# Reshaping a nanobody against a plasmid maintenance killer protein

The surface this nanobody covers is mostly helical, with short loops and a mix of charged, polar and hydrophobic side chains. It belongs to our target, a bacterial plasmid maintenance system killer protein.

Target sequence: MRLEFAKAELRSLWEVEKFRIKGLDPEAVTAYRKKVNLLQAASSEVELRNFRALNLEKLKGDRQGQYSIRLTRKWRLILQFKTDHEGRVVVVLELCDYH

Starting nanobody: EVQLVESGGGVVQPGGSLRLSCAASGFRISRAYLYWYRQAAGIERELIASIDFDGDINYVDSVKGRFTISRDNSENTMYLQMNSLRAEDTGLYYCAAQANPGSSPSFRRWSLYWGQGTLVTVSS

Predicted complex (target, then binder):
């Protein structure tokens, strides 16, 4: 899927080797980069569901229409999926700390 | 120039085994994310397995326990060991890589590169 990033810092975390986000531990940075690459490689969220290690979940309430994948025990990555003229797009929305 | 060349496809009976190879050139697989896809006739290509440069591996449920992805960095080659093959596994198998063939140590620009495919036929 083509990648879009809701925030410039999320794109920089993926594209810039030394870029870091305050409070995001090295294990979470490694997991973020690996899983964003997997999002690029997959053709749709239907394919992502077949990767049980991702733990793709559809969210409810205030996040209705959004999805999460597991990065670490502490961190989730929030996603949205859309289709445009050129095909399926995954939007990387937010990093969430779930204590 | 980035190239990926698959080999090892063929005709096998149900329950049989095949080993696919993906020889890479123009980049080091030790610095890449590596993937296997398959495409049955009339169906969109599907991602079935991944291995990253840290050795972290993922499979789709339909192949988990039957297929094993691996790599040999010294030979710059990725493998897919396919066991307990079924008729449903018939299709073109593609290797793919996300690589940064540029030599910038501080910048990551991932491009997805594809092989041409190798045919696997599971038939009695």
């Amino acid at each position: 899927m083509r990648l879009e990033f809701a925030k410039a810092e999320l794109r920089s975390l993926w594209e810039v080797e030394k870029f870091r986000i305050k409070g995001l531990d090295p294990e979470a940075v490694t997991a973020y980069r690996k899983k964003v690459n997997l999002l690029q490689a997959a053709s749709s969220e239907v394919e992502l569901r077949n990767f049980r290690a991702l733990n793709l979940e559809k969210l409810k309430g205030d996040r209705q229409g959004q999805y999460s994948i597991r990065l670490t025990r502490k961190w989730r990555l929030i996603l949205q999926f859309k289709t445009d003229h050129e095909g399926r797009v995954v939007v990387v929305l937010e990093l969430c700390d779930y204590h | 120039e980035v190239q990926l060349v698959e080999s090892g496809g063929g005709v096998v009976q149900p329950g049989g085994s095949l080993r696919l190879s993906c020889a890479a050139s123009g980049f080091r697989i030790s610095r890449a994310y590596l993937y296997w896809y398959r495409q049955a006739a009339g169906i969109e290509r599907e991602l079935i397995a991944s291995i990253d440069f840290d050795g972290d591996i993922n499979y789709v449920d339909s192949v988990k326990g039957r297929f094993t992805i691996s790599r040999d960095n010294s030979e710059n080659t990725m493998y897919l060991q396919m066991n307990s093959l079924r008729a449903e596994d018939t299709g073109l198998y593609y290797c793919a890589a996300q690589a940064n063939p540029g030599s910038s140590p501080s910048f990551r620009r991932w491009s997805l590169y594809w092989g041409q495919g190798t045919l696997v036929t599971v038939s009695s």

Every structure here, and the effect of every mutation, is computed rather than measured. Numbering runs sequentially along each chain, and residues are the nanobody's unless marked as the target's. Each step starts from the best design so far, and only improvements carry forward.

## Step 1: tyrosine 35 to valine, phenylalanine 107 to leucine

Tyr35 in CDR1 rests on target Ala41, and Phe107 in CDR3 on target Val16. The model says these mutations greatly weaken the interface. It cannot place the nanobody reliably, so lost aromatic bulk is only a plausible cause.

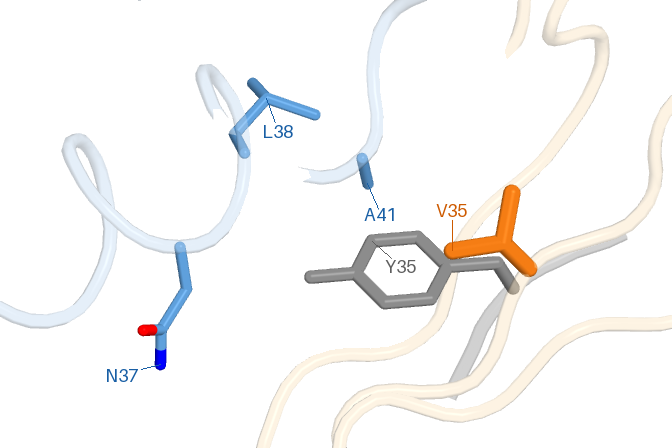
Tyrosine 35 to valine beside target Asn37, Leu38 and Ala41, with the old side chain gray, the new one orange and the target blue. Throughout, dashed lines are the polar contacts of just the one model drawn; the text counts only contacts that most of the models share.

## Step 2: tyrosine 35 to valine, arginine 108 to asparagine

Tyr35 covers target Ala41. Arg108 lies against target Glu15, Glu17 and Arg33, forming a salt bridge to Glu17 and hydrogen bonds to the target's Trp14 and Glu15 backbone.

Binding is expected to fall sharply, and no dependable complex emerges. Val35 is a suspect in both steps, though asparagine may also cover too little surface.

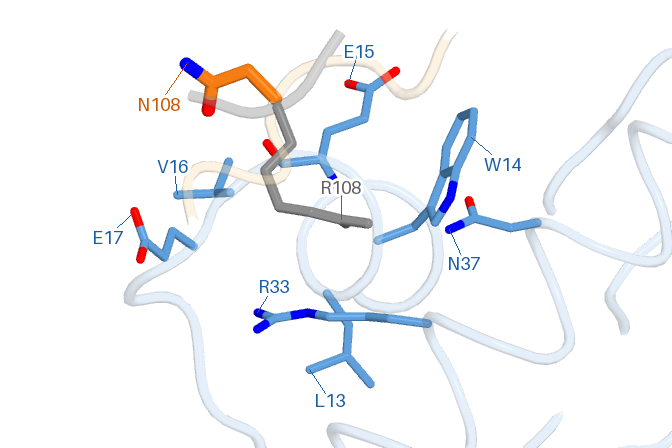
Arginine 108 to asparagine near target Trp14, Glu15, Glu17 and Arg33.

## Step 3: aspartate 52 to isoleucine, phenylalanine 107 to tryptophan

Asp52 in CDR2 forms a salt bridge with target Lys34, while Phe107 touches target Val16. The pair hinders predicted binding.

Ile52 still touches the lysine but cannot balance its charge, and Trp107 only grazes target Trp14 and Glu15. Neighboring Ser106 and Arg108 each lose a hydrogen bond. Either mutation could be responsible.

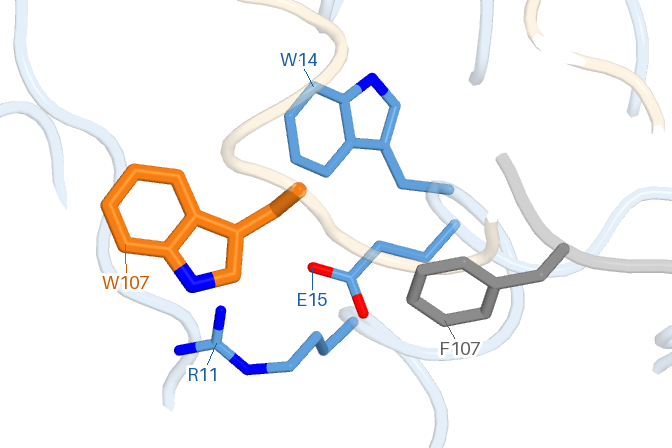
Phenylalanine 107 to tryptophan near target Arg11, Trp14 and Glu15, with the old binder laid onto the new pose.

## Step 4: aspartate 54 to tyrosine, glutamine 98 to leucine

Asp54 also pairs with target Lys34, and Gln98 in CDR3 hydrogen-bonds to target Asn37 and Gln40. The modelled interface becomes much weaker, with no trustworthy arrangement. Tyrosine lacks the charge and leucine the polar tip, so both may sacrifice useful interactions.

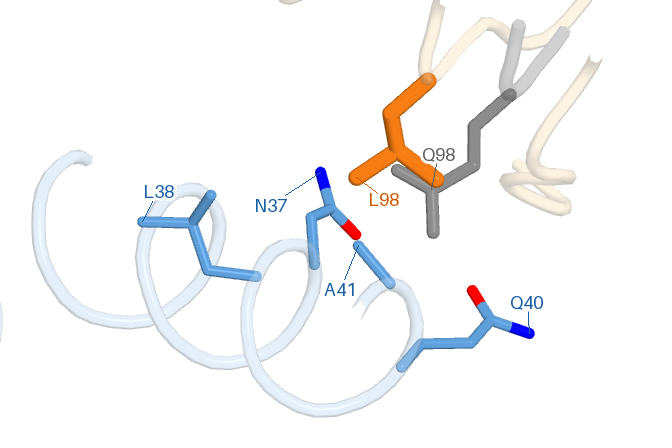
Glutamine 98 to leucine beside target Asn37, Leu38, Gln40 and Ala41.

## Step 5: asparagine 58 to isoleucine, tyrosine 59 to histidine

In CDR2, Asn58 leans on target Phe51, and Tyr59 skims target Asn50 and Phe51. Binding is expected to stay about level, so neither mutation is kept.

Ile58 reaches target Lys34 as well as Phe51, but Asp54 loses its salt bridge, and His59 stays peripheral. Gain and loss may cancel.

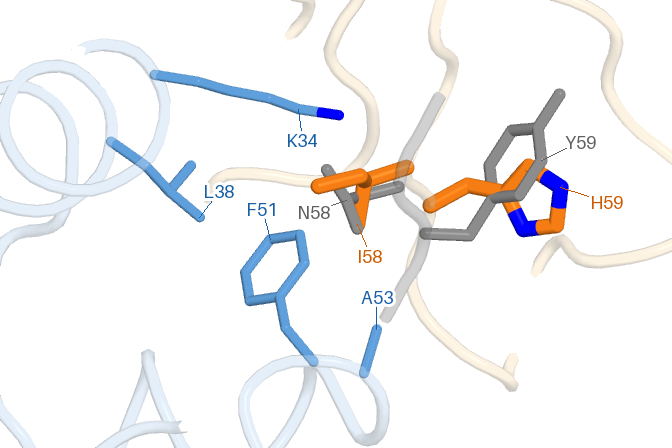
Asparagine 58 to isoleucine and tyrosine 59 to histidine near target Lys34, Leu38, Phe51 and Ala53.

## Step 6: serine 106 to glycine

Ser106 in CDR3 shares a backbone hydrogen bond with target Glu17. Glycine helps predicted binding, giving the best design so far.

That bond persists, while Arg108 loses its bond to target Trp14, so contacts do not explain the gain. Glycine's flexibility may let the loop settle with less strain.

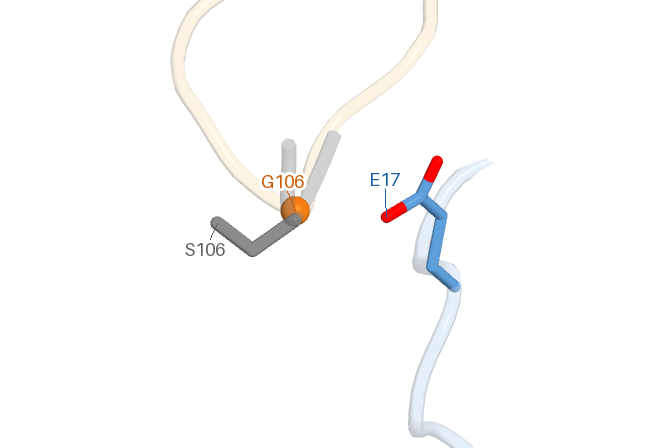
Serine 106 to glycine beside target Glu17.

## Step 7: tyrosine 33 to phenylalanine, asparagine 58 to leucine

Tyr33 in CDR1 sits against target Lys34 and Asn37, and Asn58 against target Phe51. The model says the pair strengthens the interface, and both are kept.

The new side chains touch the same partners. Both shed polar groups, which may make them easier to bury, though their contributions cannot be separated.

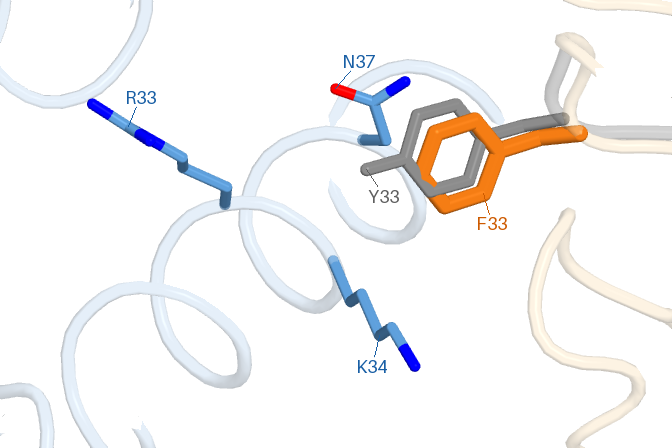
Tyrosine 33 to phenylalanine near target Arg33, Lys34 and Asn37.

## Step 8: phenylalanine 33 to tryptophan, tyrosine 35 to arginine

These rings cover target Lys34, Asn37 and Ala41 along one helix. With both replaced, expected binding drops steeply and the nanobody's position becomes uncertain. Tryptophan may crowd the helix, or arginine's charge may sit poorly against alanine.

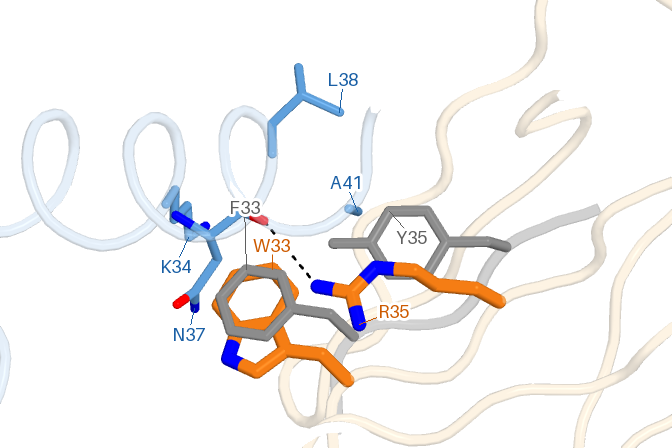
Phenylalanine 33 to tryptophan and tyrosine 35 to arginine beside target Lys34, Asn37, Leu38 and Ala41.

## Step 9: tyrosine 35 to phenylalanine, tyrosine 59 to arginine

Tyr35 meets target Ala41, while Tyr59 brushes target Asn50 and Phe51. The pair is predicted to be roughly neutral and is not kept.

Both replacements preserve those contacts. This suggests that the ring at 35 matters more than its hydroxyl, and that position 59 is tolerant.

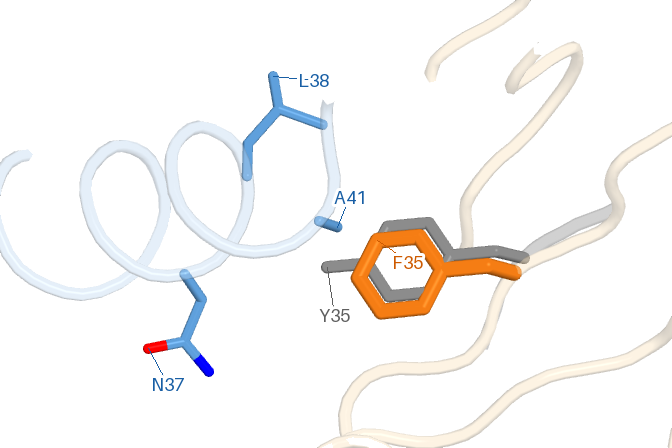
Tyrosine 35 to phenylalanine beside target Asn37, Leu38 and Ala41.

## Step 10: glutamine 98 to arginine, phenylalanine 107 to tyrosine

Gln98 bonds to target Asn37 and Gln40, and Phe107 now touches target Glu15 and Val16. The model predicts a far weaker interface, with no reliable geometry. Arginine is longer than glutamine and cannot accept side-chain hydrogen bonds, a possible mismatch, though the added hydroxyl at 107 may contribute.

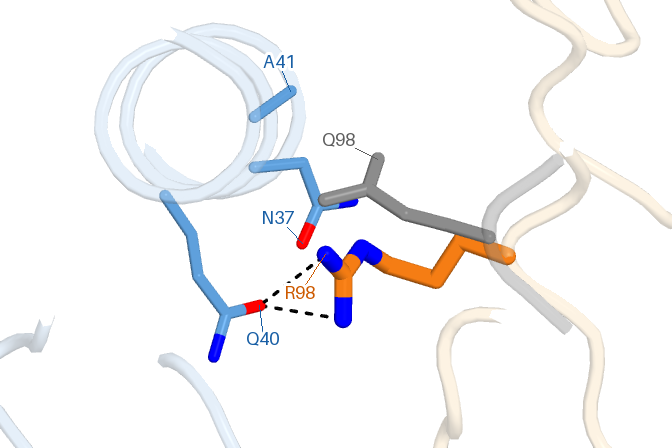
Glutamine 98 to arginine near target Asn37, Gln40 and Ala41.

## Step 11: aspartate 54 to glycine

Asp54 holds a salt bridge to target Lys34. With glycine there, binding is expected to decrease.

Gly54 makes no lasting contact, and a new hydrogen bond from Tyr35 to the target's Asn37 backbone does not compensate. This lone mutation points to the salt bridge's value, although a looser loop could also matter.

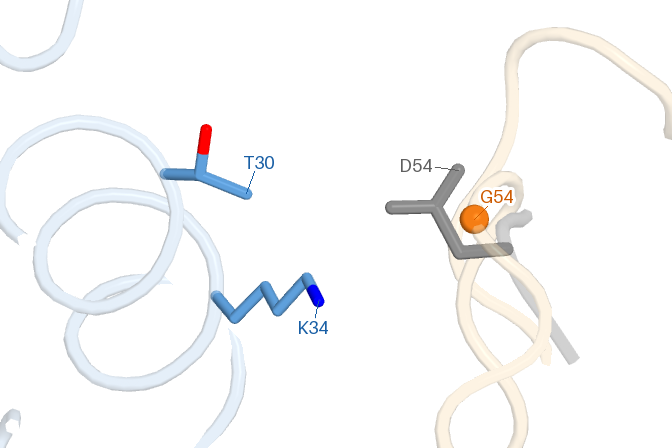
Aspartate 54 to glycine near target Thr30 and Lys34.

## Step 12: leucine 58 to glutamate, glutamine 98 to arginine

Leu58 rests on target Phe51, and Gln98 bonds to target Asn37 and Gln40. These mutations severely hinder predicted binding, leaving no credible complex. Arg98 is again a suspect, but glutamate is also an unlikely partner for a hydrophobic ring.

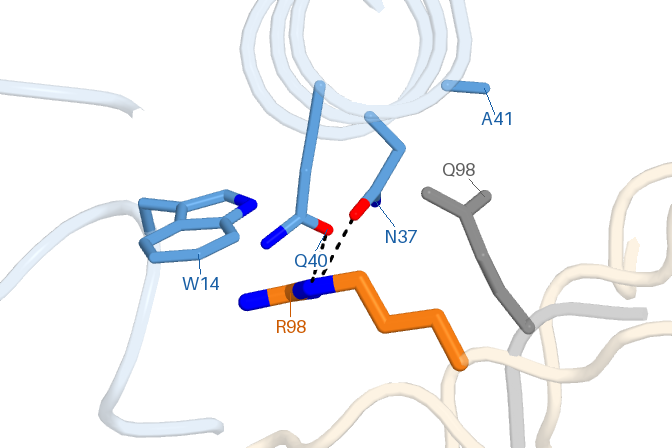
Glutamine 98 to arginine near target Trp14, Asn37, Gln40 and Ala41.

## Step 13: alanine 99 to valine, arginine 108 to phenylalanine

Ala99 has no consistent target partner. Arg108 pairs with target Glu17 but sits near the target's positive Arg33. The modelled interface strengthens, and both mutations carry forward.

Phe108 gives up the salt bridge yet still covers target Glu15, Glu17 and Arg33 and keeps the backbone bond to Glu15. A broad, neutral ring may preserve packing while relieving repulsion. Val99 stays off the target but could help shape the loop.

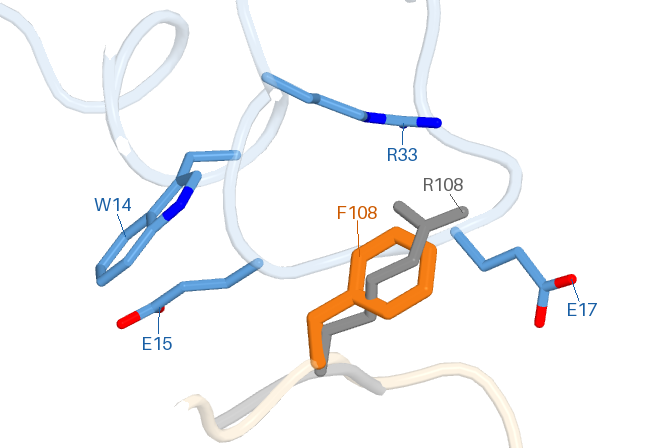
Arginine 108 to phenylalanine beside target Trp14, Glu15, Glu17 and Arg33.

## Step 14: serine 104 to aspartate, proline 105 to alanine

Neither CDR3 residue makes sustained contact with the target. Expected binding stays about level, and the design is unchanged. The replacements find no partners either, which probably explains the tolerance.

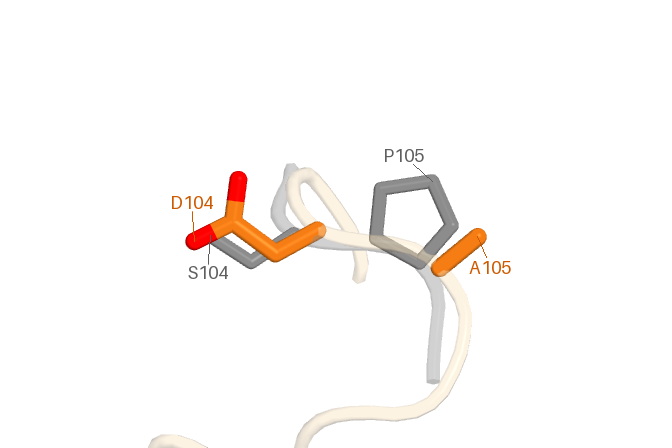
Serine 104 to aspartate and proline 105 to alanine, with no target residue close enough to draw.

## Step 15: serine 50 to leucine, tryptophan 110 to asparagine

Ser50 just reaches target Leu38, while Trp110 lies against target Trp14 and Asn37. The pair strongly hinders predicted binding.

Leu50 now presses on target Leu38, but Asn110 only grazes target Gln40, and Gly106 and Phe108 lose their backbone bonds. The large tryptophan ring probably braces this stretch of CDR3, though Leu50 may share the blame.

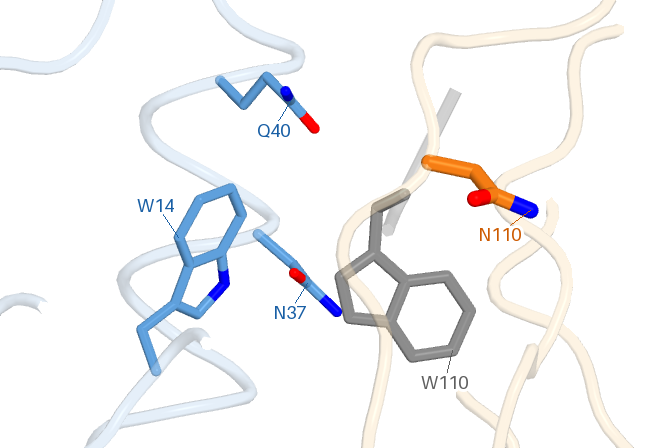
Tryptophan 110 to asparagine near target Trp14, Asn37 and Gln40.

## Step 16: tyrosine 35 to arginine, phenylalanine 107 to threonine

Tyr35 sits on target Ala41, and Phe107 on target Val16. The model says the interface weakens greatly.

Arg35 still reaches the alanine, but Thr107 leaves the valine and merely brushes target Glu15. Despite some new contacts elsewhere, Phe33 and Phe53 slip off target Lys34. Losing either ring may unsettle the fit.

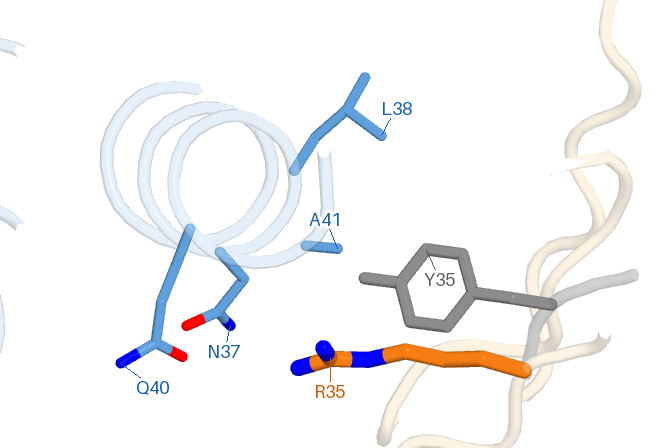
Tyrosine 35 to arginine beside target Asn37, Leu38, Gln40 and Ala41.

## What this target wants from a binder

The best design comes from step 13 and is predicted to bind far better than the start. It carries tyrosine 33 to phenylalanine, asparagine 58 to leucine, alanine 99 to valine, serine 106 to glycine and arginine 108 to phenylalanine.

Final nanobody: EVQLVESGGGVVQPGGSLRLSCAASGFRISRAFLYWYRQAAGIERELIASIDFDGDILYVDSVKGRFTISRDNSENTMYLQMNSLRAEDTGLYYCAAQVNPGSSPGFFRWSLYWGQGTLVTVSS

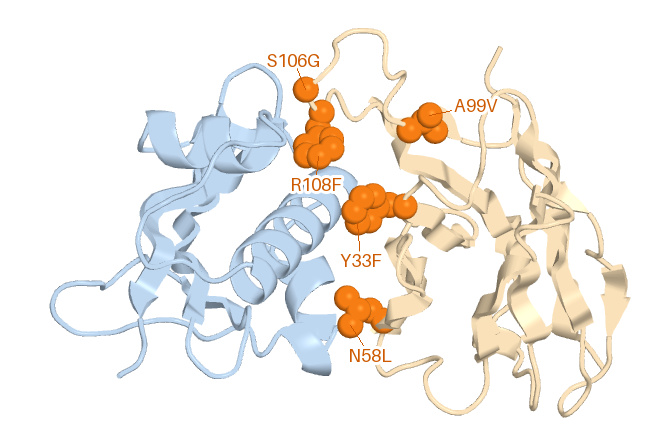
The final complex, with the target pale blue, the binder pale orange and side chains that differ from the start as orange spheres.

Along the target's central helix, the predictions favor aspartates at 52 and 54, joined by Asp56, around target Lys34. They also favor phenylalanine at 33, tyrosine or phenylalanine at 35 over target Ala41, and glutamine at 98 for target Asn37 and Gln40. Leucine at 58 suits target Phe51, with the untested framework residues Tyr37, Leu47, Val60 and Asp61 extending that side of the interface.

Across target residues 14 to 17, the favored CDR3 combines backbone hydrogen bonds with Gly106 and the rings of Phe107, Phe108 and Trp110. Positions 59, 104 and 105 look forgiving.

Most evidence comes from paired mutations, but the predictions argue against removing the acids near target Lys34, replacing Gln98, putting charge at 35 or 58, or giving up the rings at 35, 107 and 110.